A minibinder against Bacillus ribonuclease HI

The target was ribonuclease HI from Bacillus, represented by a sequence that may be a single domain of the protein. Its site comprised a loop from Gly156 to Phe161, rich in nonpolar side chains, and a neighbouring helical surface bearing Glu163, Asn166, Arg167, Leu169, Asp170, Arg171, Glu173 and Lys177.

Target sequence: MNVKIQFTYISKEKVVFESEWLPLDKANKVIKDLSETSRINGLQIIDEKGMEWTPKEARKLLEISASEPHNIRLFFDASFDKDTRDTGVGYVLYYNIGEKEIRLRRSRKLTNIEHSSEAEYIALYHVFDLIEEEELGGLDCMIYGDAKGVIMQMIGEWPCFDENLNRWLDRTEERVKKLKLQPSYRYIDRKQNIEAHRLSKKGMEGIEQDSKLERNGEEERE

Starting binder sequence: MPVKLKSLAEAWRLYRALRRAGVSFEEIDEVLLELLEEYKDDPEMAEMLRGIIRLNRANAARARRR

The two are predicted to dock like this:
């Protein structure tokens, strides 16, 4: 949510100042600083609909806009070296809450993997670790991957007769049920899955990474 | 287009729906055997159903092992 800050500077003449459009959370910080300034009156914010809010109302508006998480998107990939059987998985979570976008990234090394398809299923199973950690159960989510076999089997277009892969499919479905999720699965090209792919390569090399990033208001396109 | 491949996919989705609903492996086996008899003159569907039957029986055996 974007707002403008407006106030009157008091000297012998009164001059009205108005800011550029700011994210609501930044505006609240600036208002706090300005409220301690003695030559300023009429401090308020103006939203995109022209509604005027006092500093107290602006703080409450910020609290309300930090509502439920939404726009939950997950990406997964695996890397498997057929000669060494070195294996890594990479997975990423994006979601929005209030005016923030949250991103979590994971890279992990796997051991005792004999086939690349199994690694892809394990990567998928582990995206739900991020759902649990961020307490996103019961919410709609989109899951993206470039492993066409896994995606087509999860959406029910292709059978999964391999007993080991079917075991992972069943485990994933059980986890989805326990988390009260109804995920949508979508196949994407490698070029659209570069982030998860790079993380899986790091995992295969033994570089395990955990990161979380918060961004304010700049990720409106998607 | 609802080609035979999509009809084969429907057999697979039926199996998954029965598993999600908590239908026992034994009851699923009975349903699949009835379907196999119904589709005995459709070689592609019969082979799909036999594959699902084999998987269901393997799943049942795995569930008994500790």
């Amino acid at each position: 949510m974007n707002v403008k800050i407006q106030f009157t500077y008091i000297s012998k003449e009164k001059v009205v100042f108005e800011s550029e459009w700011l994210p609501l959370d930044k505006a609240n910080k600036v208002i706090k600083d300005l409220s301690e300034t003695s030559r300023i009156n009429g401090l308020q914010i103006i939203d995109e609909k022209g509604m005027e809010w006092t500093p107290k109302e602006a703080r409450k508006l910020l609290e309300i806009s930090a509502s439920e998480p939404h726009n939950i998107r997950l990406f997964f990939d695996a890397s498997f070296d057929k000669d060494t059987r070195d294996t890594g998985v990479g997975y990423v979570l994006y979601y929005n809450i209030g005016e923030k976008e949250i991103r979590l990234r994971r890279s992990r090394k796997l051991t005792n993997i004999e086939h690349s398809s199994e690694a892809e299923y394990i990567a998928l199973y582990h995206v739900f670790d991020l759902i649990e950690e961020e307490e996103l159960g019961g919410l709609d989510c989109m899951i993206y991957g470039d492993a066409k076999g896994v995606i087509m089997q999860m959406i029910g277009e292709w059978p999964c007769f391999d007993e080991n892969l079917n075991r992972w499919l069943d485990r994933t479905e059980e986890r989805v049920k326990k988390l009260k999720l109804q995920p949508s699965y979508r196949y994407i090209d490698r070029k659209q899955n570069i982030e998860a792919h790079r993380l899986s390569k790091k995992g295969m090399e033994g570089i395990e990474q955990d990161s979380k990033l918060e961004r304010n208001g700049e990720e409106e396109r998607e | 287009m609802p080609v035979k491949l999509k009809s084969l996919a429907e057999a697979w989705r039926l199996y998954r729906a029965l598993r999600r609903a908590g239908v026992s492996f034994e009851e699923i086996d009975e349903v699949l055997l009835e379907l196999l008899e119904e589709y005995k003159d459709d070689p592609e569907m019969a082979e799909m159903l036999r594959g699902i039957i084999r998987l269901n029986r393997a799943n049942a055996a795995r569930a008994r092992r500790r």

The 66-residue binder faced the site with its first and third helices. Throughout, residues numbered up to 66 are the binder's, and higher numbers are the target's. Every structure and binding outcome described here was computed, not measured. Each design was made from the incumbent, the best design so far, and compared with it.

The first design carried Leu55→Phe/Asn59→Ile in the third helix, where Leu55 rested against Asn166 and Asn59 hydrogen-bonded to it. Predicted binding was weaker. Phe55 reached Phe161 and Glu163 as well, but Ile59 only grazed the target, and contacts made by Trp12, Met48 and Ala58 lapsed. The lost hydrogen bond or crowding by the ring may have been responsible.

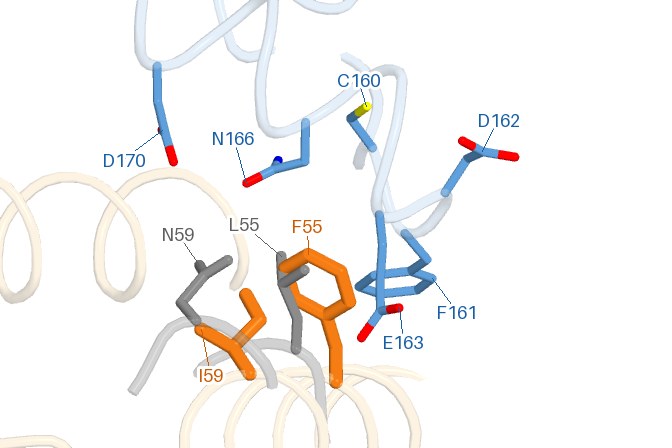
Leu55→Phe/Asn59→Ile near Phe161, Glu163 and Asn166, with old side chains in gray, new ones in orange and target residues in blue. Each close-up shows one of several predicted models, with close polar atoms joined by dashes; the discussion ignores those that don't recur across predictions.

Next came Glu26→Asp/Arg62→Tyr. Glu26, in the second helix, had no lasting target contact, while Arg62, in the third, lay against Arg167. The modelled interaction got stronger, and this design became the incumbent. Tyr62 kept the Arg167 contact and Asp26 stayed clear, though Trp12 lost touch with Phe161. A neutral ring plausibly suits Arg167 better than another positive charge, but the two mutations were not separated.

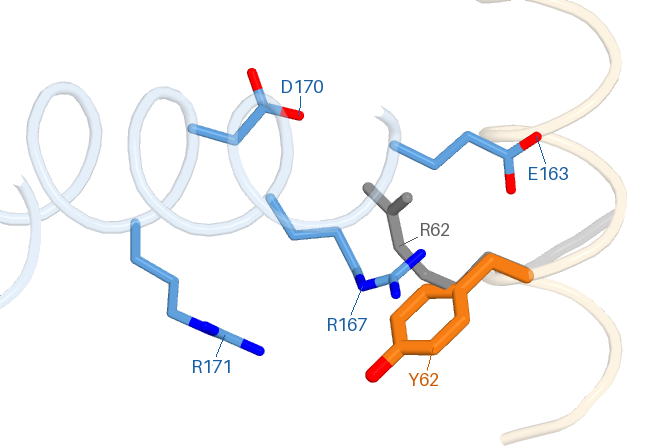
Arg62→Tyr beside Glu163, Arg167, Asp170 and Arg171.

Ala9→Arg/Arg13→Tyr/Ala58→Thr altered both contacting helices. Ala9 touched Glu157, Arg13 formed a salt bridge with Glu157 and a hydrogen bond to the Gly156 backbone, and Ala58 touched Glu163. The mutations were predicted to destabilize the complex greatly. No reliable binding arrangement emerged, so crowding of the loop by the new side chains is only a conjecture.

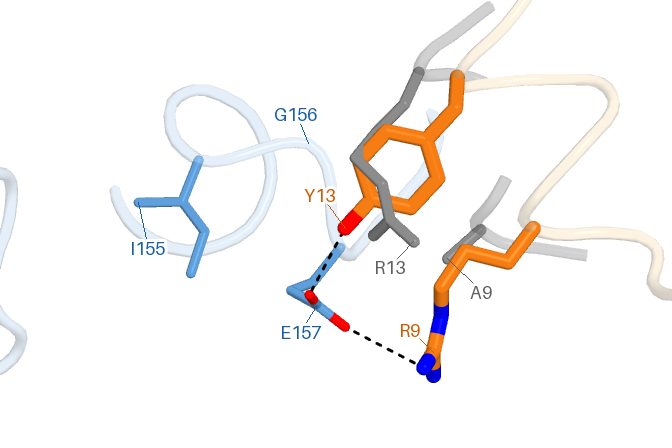
Ala9→Arg/Arg13→Tyr near Gly156 and Glu157.

In Ala9→Gly/Arg20→Asn/Gly51→Ala, the residues replaced were the alanine against Glu157, a first-helix arginine paired with Glu173, and a third-helix glycine that skimmed Phe161. Predicted binding was much weaker. Ala51 met Phe161, but Gly9 left the target, and Asn20 offered Glu173 a neutral hydrogen bond in place of a salt bridge. Those losses, and glycine's tendency to loosen helices, probably outweighed the gain.

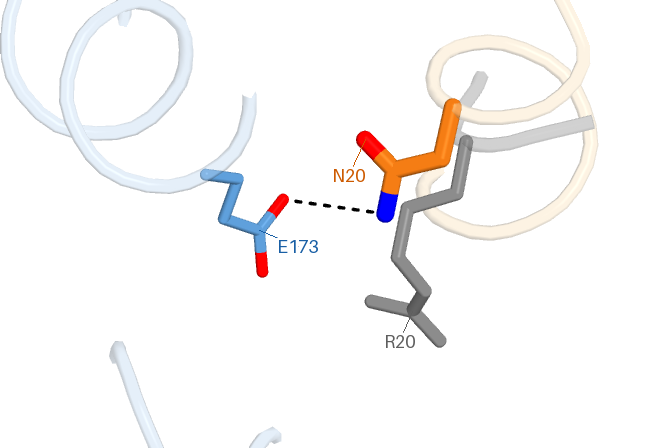
Arg20→Asn opposite Glu173.

Arg19→Asn/Leu55→His/Tyr62→Gly replaced the partner of Asp170 in a salt bridge, a leucine now touching both Phe161 and Asn166, and the ring against Arg167. The modelled interaction got far weaker, and the binder could not be placed with confidence. Giving up a charge pair and two packing side chains together could explain this, without singling out any one.

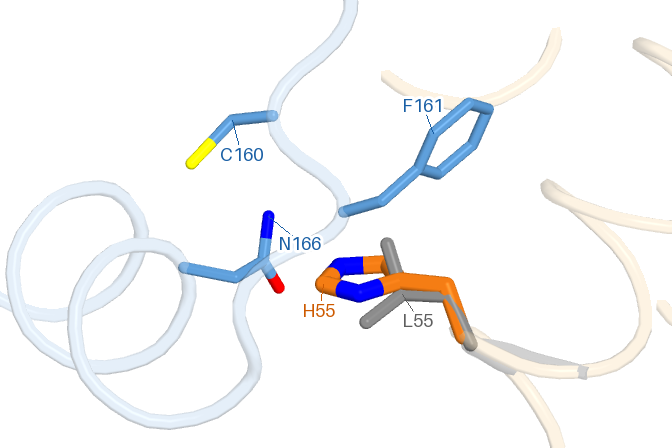
Leu55→His near Cys160, Phe161 and Asn166, with the variant laid onto the earlier design's pose.

Another design combined Arg13→Gly/Arg16→Ile/Tyr62→His. Arg13 held Gly156 and Glu157, Arg16 lay on Leu169 while bridging Asp170 and Glu173, and Tyr62 met Arg167. A large destabilization of the complex was predicted. The resulting structure was too uncertain to interpret, but neither glycine nor isoleucine could supply the charge that had complemented these acidic residues.

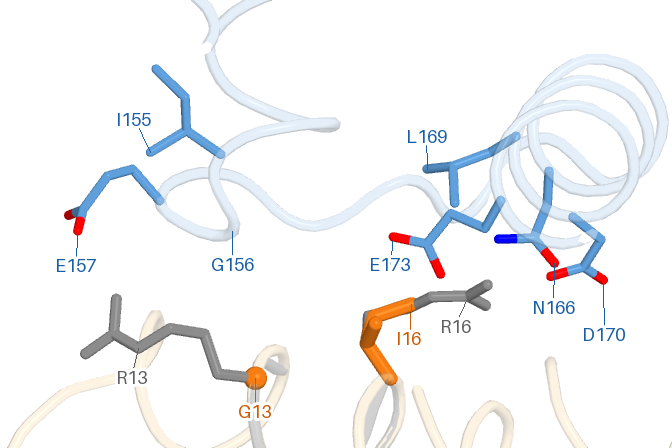
Arg13→Gly/Arg16→Ile near Gly156, Glu157, Leu169, Asp170 and Glu173, with the variant superimposed on the earlier design's pose.

Arg13→Gln/Arg20→Asn/Met48→Ile changed the arginines paired with Glu157 and Glu173, along with a third-helix methionine lying across Pro159 and Phe161. Predicted binding was considerably weaker. Gln13 preserved the hydrogen bond to Gly156 and Asn20 bonded to Glu173, but both salt bridges disappeared. Ile48 left Pro159 and only brushed Phe161, suggesting that a side chain branched near the backbone lacked the reach.

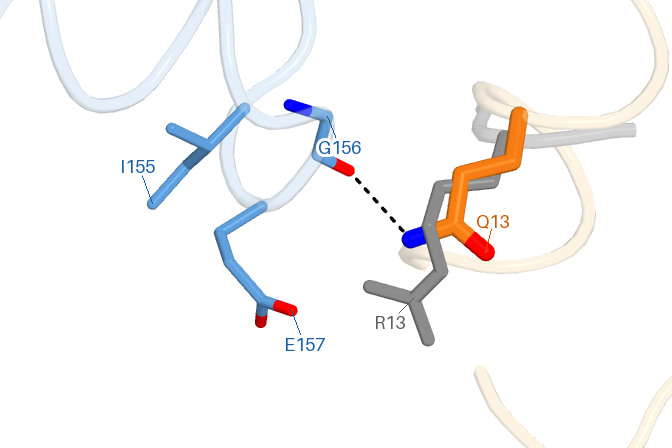
Arg13→Gln beside Gly156 and Glu157.

Met48→Phe/Ile52→Ser/Leu55→Phe involved three side chains around Phe161, with Met48 also touching Pro159 and Leu55 also touching Asn166. The modelled interaction became much weaker, leaving no dependable binding geometry. Small, polar serine would be a poor cover for an aromatic ring, and Phe55 had already appeared in one weaker design, so either might have contributed.

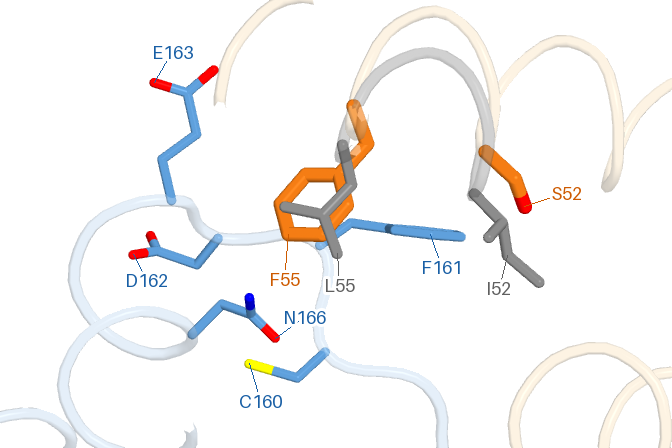
Ile52→Ser/Leu55→Phe near Phe161, Glu163 and Asn166.

With Ala9→Tyr/Ile52→Asn/Tyr62→Arg, the positions concerned were those against Glu157, Phe161 and Arg167, respectively. This combination was predicted to destabilize the complex severely, and its orientation on the target remained unresolved. Possible causes included a bulky ring against the loop, a polar amide beside Phe161 and the return of like charges at Arg167.

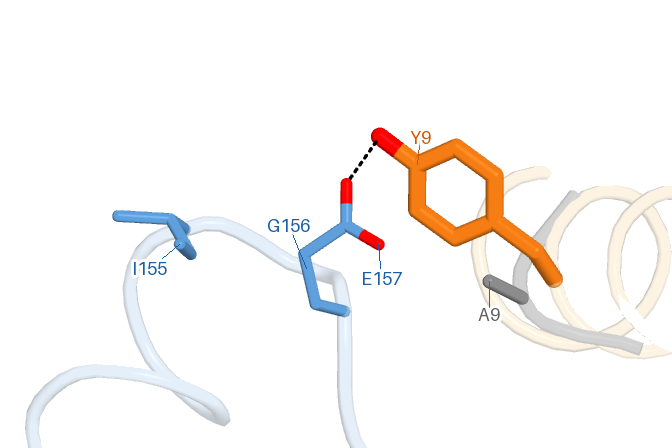
Ala9→Tyr next to Gly156 and Glu157.

Ala9→Ile/Arg13→Gln/Gly51→Lys again addressed the loop, where Ala9 touched Glu157, Arg13 engaged Gly156 and Glu157, and Gly51 scarcely reached Phe161. Predicted binding was stronger, and all three mutations passed into the incumbent. Ile9 extended to Trp158, Lys51 lay against Phe161, and Gln13 kept the Gly156 hydrogen bond. Trp12 gave up Gly156 and Trp158, including a backbone hydrogen bond, but regained Phe161, while Leu55 picked up Glu163. Added nonpolar contact, including lysine's hydrocarbon stem, apparently compensated for losing the Glu157 salt bridge.

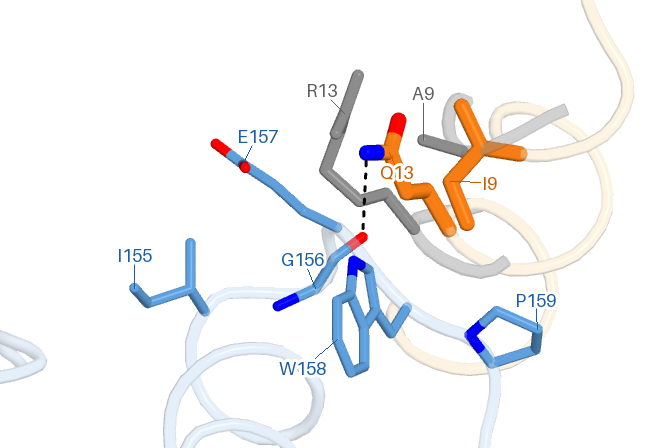
Ala9→Ile/Arg13→Gln along Gly156, Glu157, Trp158 and Pro159.

Lys51→Glu/Ile52→Pro exchanged adjacent residues that both rested on Phe161. The modelled interaction got markedly weaker. Both replacements still touched the ring, and Leu8 and Arg54 joined them, but Met48 lost it, Ile9 lost Glu157, and the hydrogen bond from the Arg20 backbone to Lys177 broke. Proline probably distorted the third helix, and glutamate added negative charge near an already acidic site.

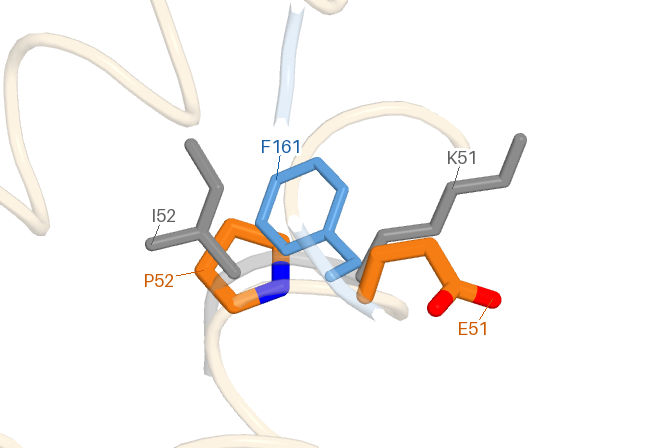
Lys51→Glu/Ile52→Pro around Phe161.

Trp12→His/Met48→Val shortened two side chains on the loop: Trp12 of the first helix spanned Pro159, Cys160 and Phe161, and Met48 covered Pro159 and Phe161. Predicted binding was far weaker. His12 retained the same neighbours and even hydrogen-bonded to the Cys160 backbone, whereas Val48, like isoleucine before it, hardly met Phe161. The new bond seemingly could not make up for the reduced nonpolar surface.

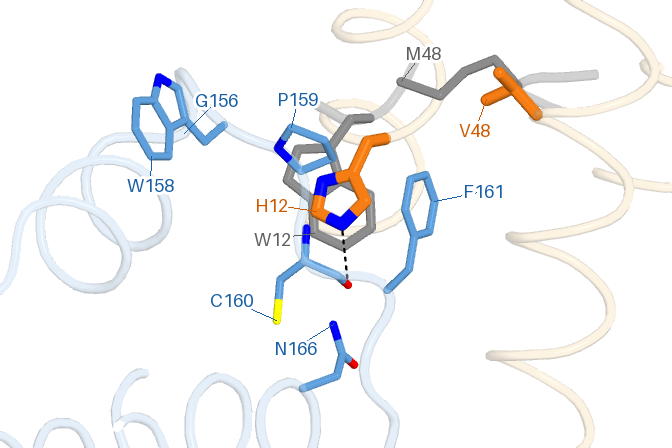
Trp12→His/Met48→Val beside Pro159, Cys160 and Phe161.

Leu55→Arg/Tyr62→Met replaced the leucine lodged among Phe161, Glu163 and Asn166 and the tyrosine on Arg167. The pair was predicted to destabilize the complex substantially. Arg55 kept those neighbours and added a hydrogen bond to the Phe161 backbone, but Met62 made only glancing contact and Ala58 lost Glu163. The cost may have come from partly burying a charge or from removing the ring against Arg167.

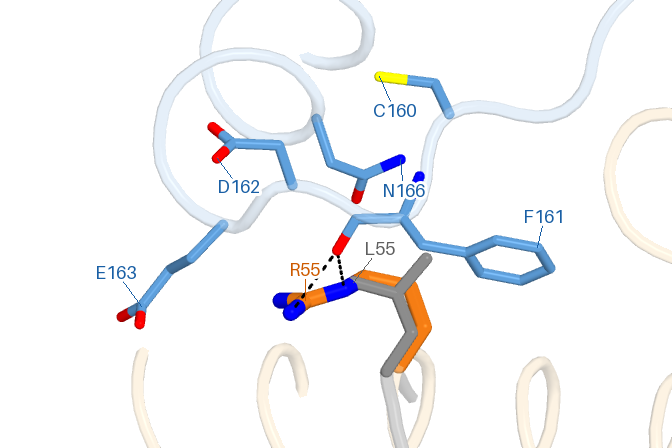
Leu55→Arg among Phe161, Glu163 and Asn166.

In Leu14→Tyr/Met48→Phe/Arg65→Ala, only Met48, on Pro159 and Phe161, had a persistent target contact. The modelled interaction got stronger, making this design the incumbent. Phe48 held both partners, while Tyr14 and Ala65 remained off the interface. An aromatic ring packing with proline and phenylalanine is the likeliest explanation, though indirect effects of the other mutations remain possible. The result also suggested that Ser52 or Phe55 had caused the loss in the earlier design containing Phe48.

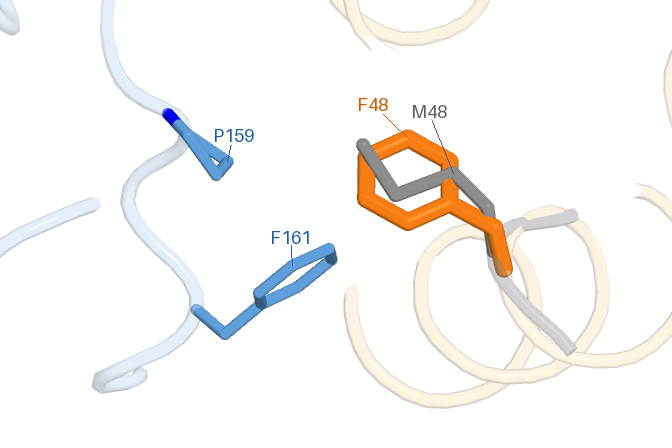
Met48→Phe against Pro159 and Phe161.

Leu5→His/Arg54→Ala/Arg66→Gln changed two residues without stable target contacts, in an early loop and the third helix, and the terminal arginine, which lay close to the like-charged Arg171. Predicted binding was stronger, and the mutations were kept. None of the new residues settled against the target, so no added contact explained the gain. Relief of repulsion from Arg171 is a reasonable inference, although that mutation was not tested alone.

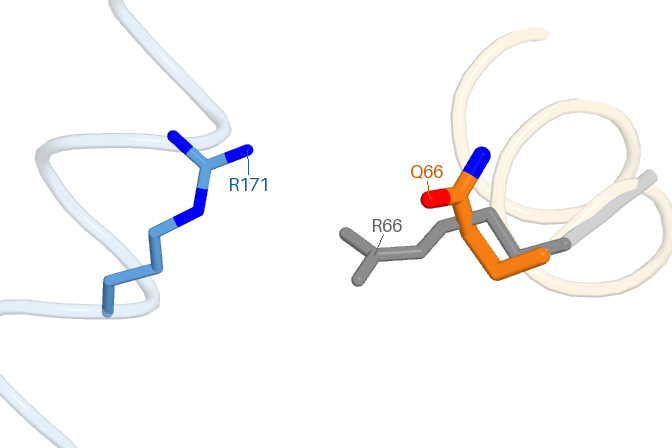
Arg66→Gln near Arg171.

This design was the best overall, with a confidently modelled interface and far stronger predicted binding than the starting binder. It carried Leu5→His/Ala9→Ile/Arg13→Gln/Leu14→Tyr/Glu26→Asp/Met48→Phe/Gly51→Lys/Arg54→Ala/Arg62→Tyr/Arg65→Ala/Arg66→Gln.

Final binder sequence: MPVKHKSLIEAWQYYRALRRAGVSFDEIDEVLLELLEEYKDDPEMAEFLRKIIALNRANAAYARAQ

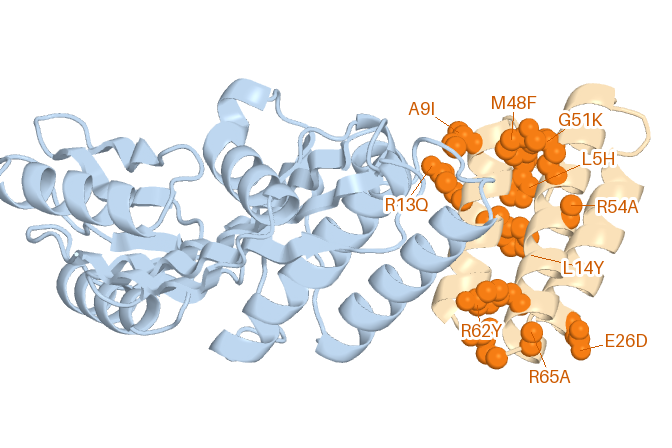
The whole final complex, with the target in pale blue, the binder in pale orange and side chains that differ from the start as orange spheres.

Because mutations always came in groups, the preferences of single positions remain inferences. On the target's loop, the predictions favored broad nonpolar coverage: Trp12 across Pro159, Cys160 and Phe161, Phe48 on Pro159 and Phe161, and Ile52, Leu55 and the stem of Lys51 around Phe161. Medium-sized Ile9 suited Glu157 and Trp158, and a hydrogen-bond donor at position 13 served the Gly156 backbone without needing a charge.

On the helical surface, they favored arginines at positions 16, 19 and 20 opposite Asp170 and Glu173, Asn59 bonded to Asn166, and small Ala58 against Glu163. Near Arg167 and Arg171 the preference turned to neutral residues, Tyr62 and Gln66. The predictions argued against shortening the arginines that face the acidic pair, placing a smaller ring at position 12 or isoleucine or valine at 48, putting polar residues or proline at 52, replacing Leu55 with bulkier or polar side chains, and bringing positive charge close to the target's own arginines.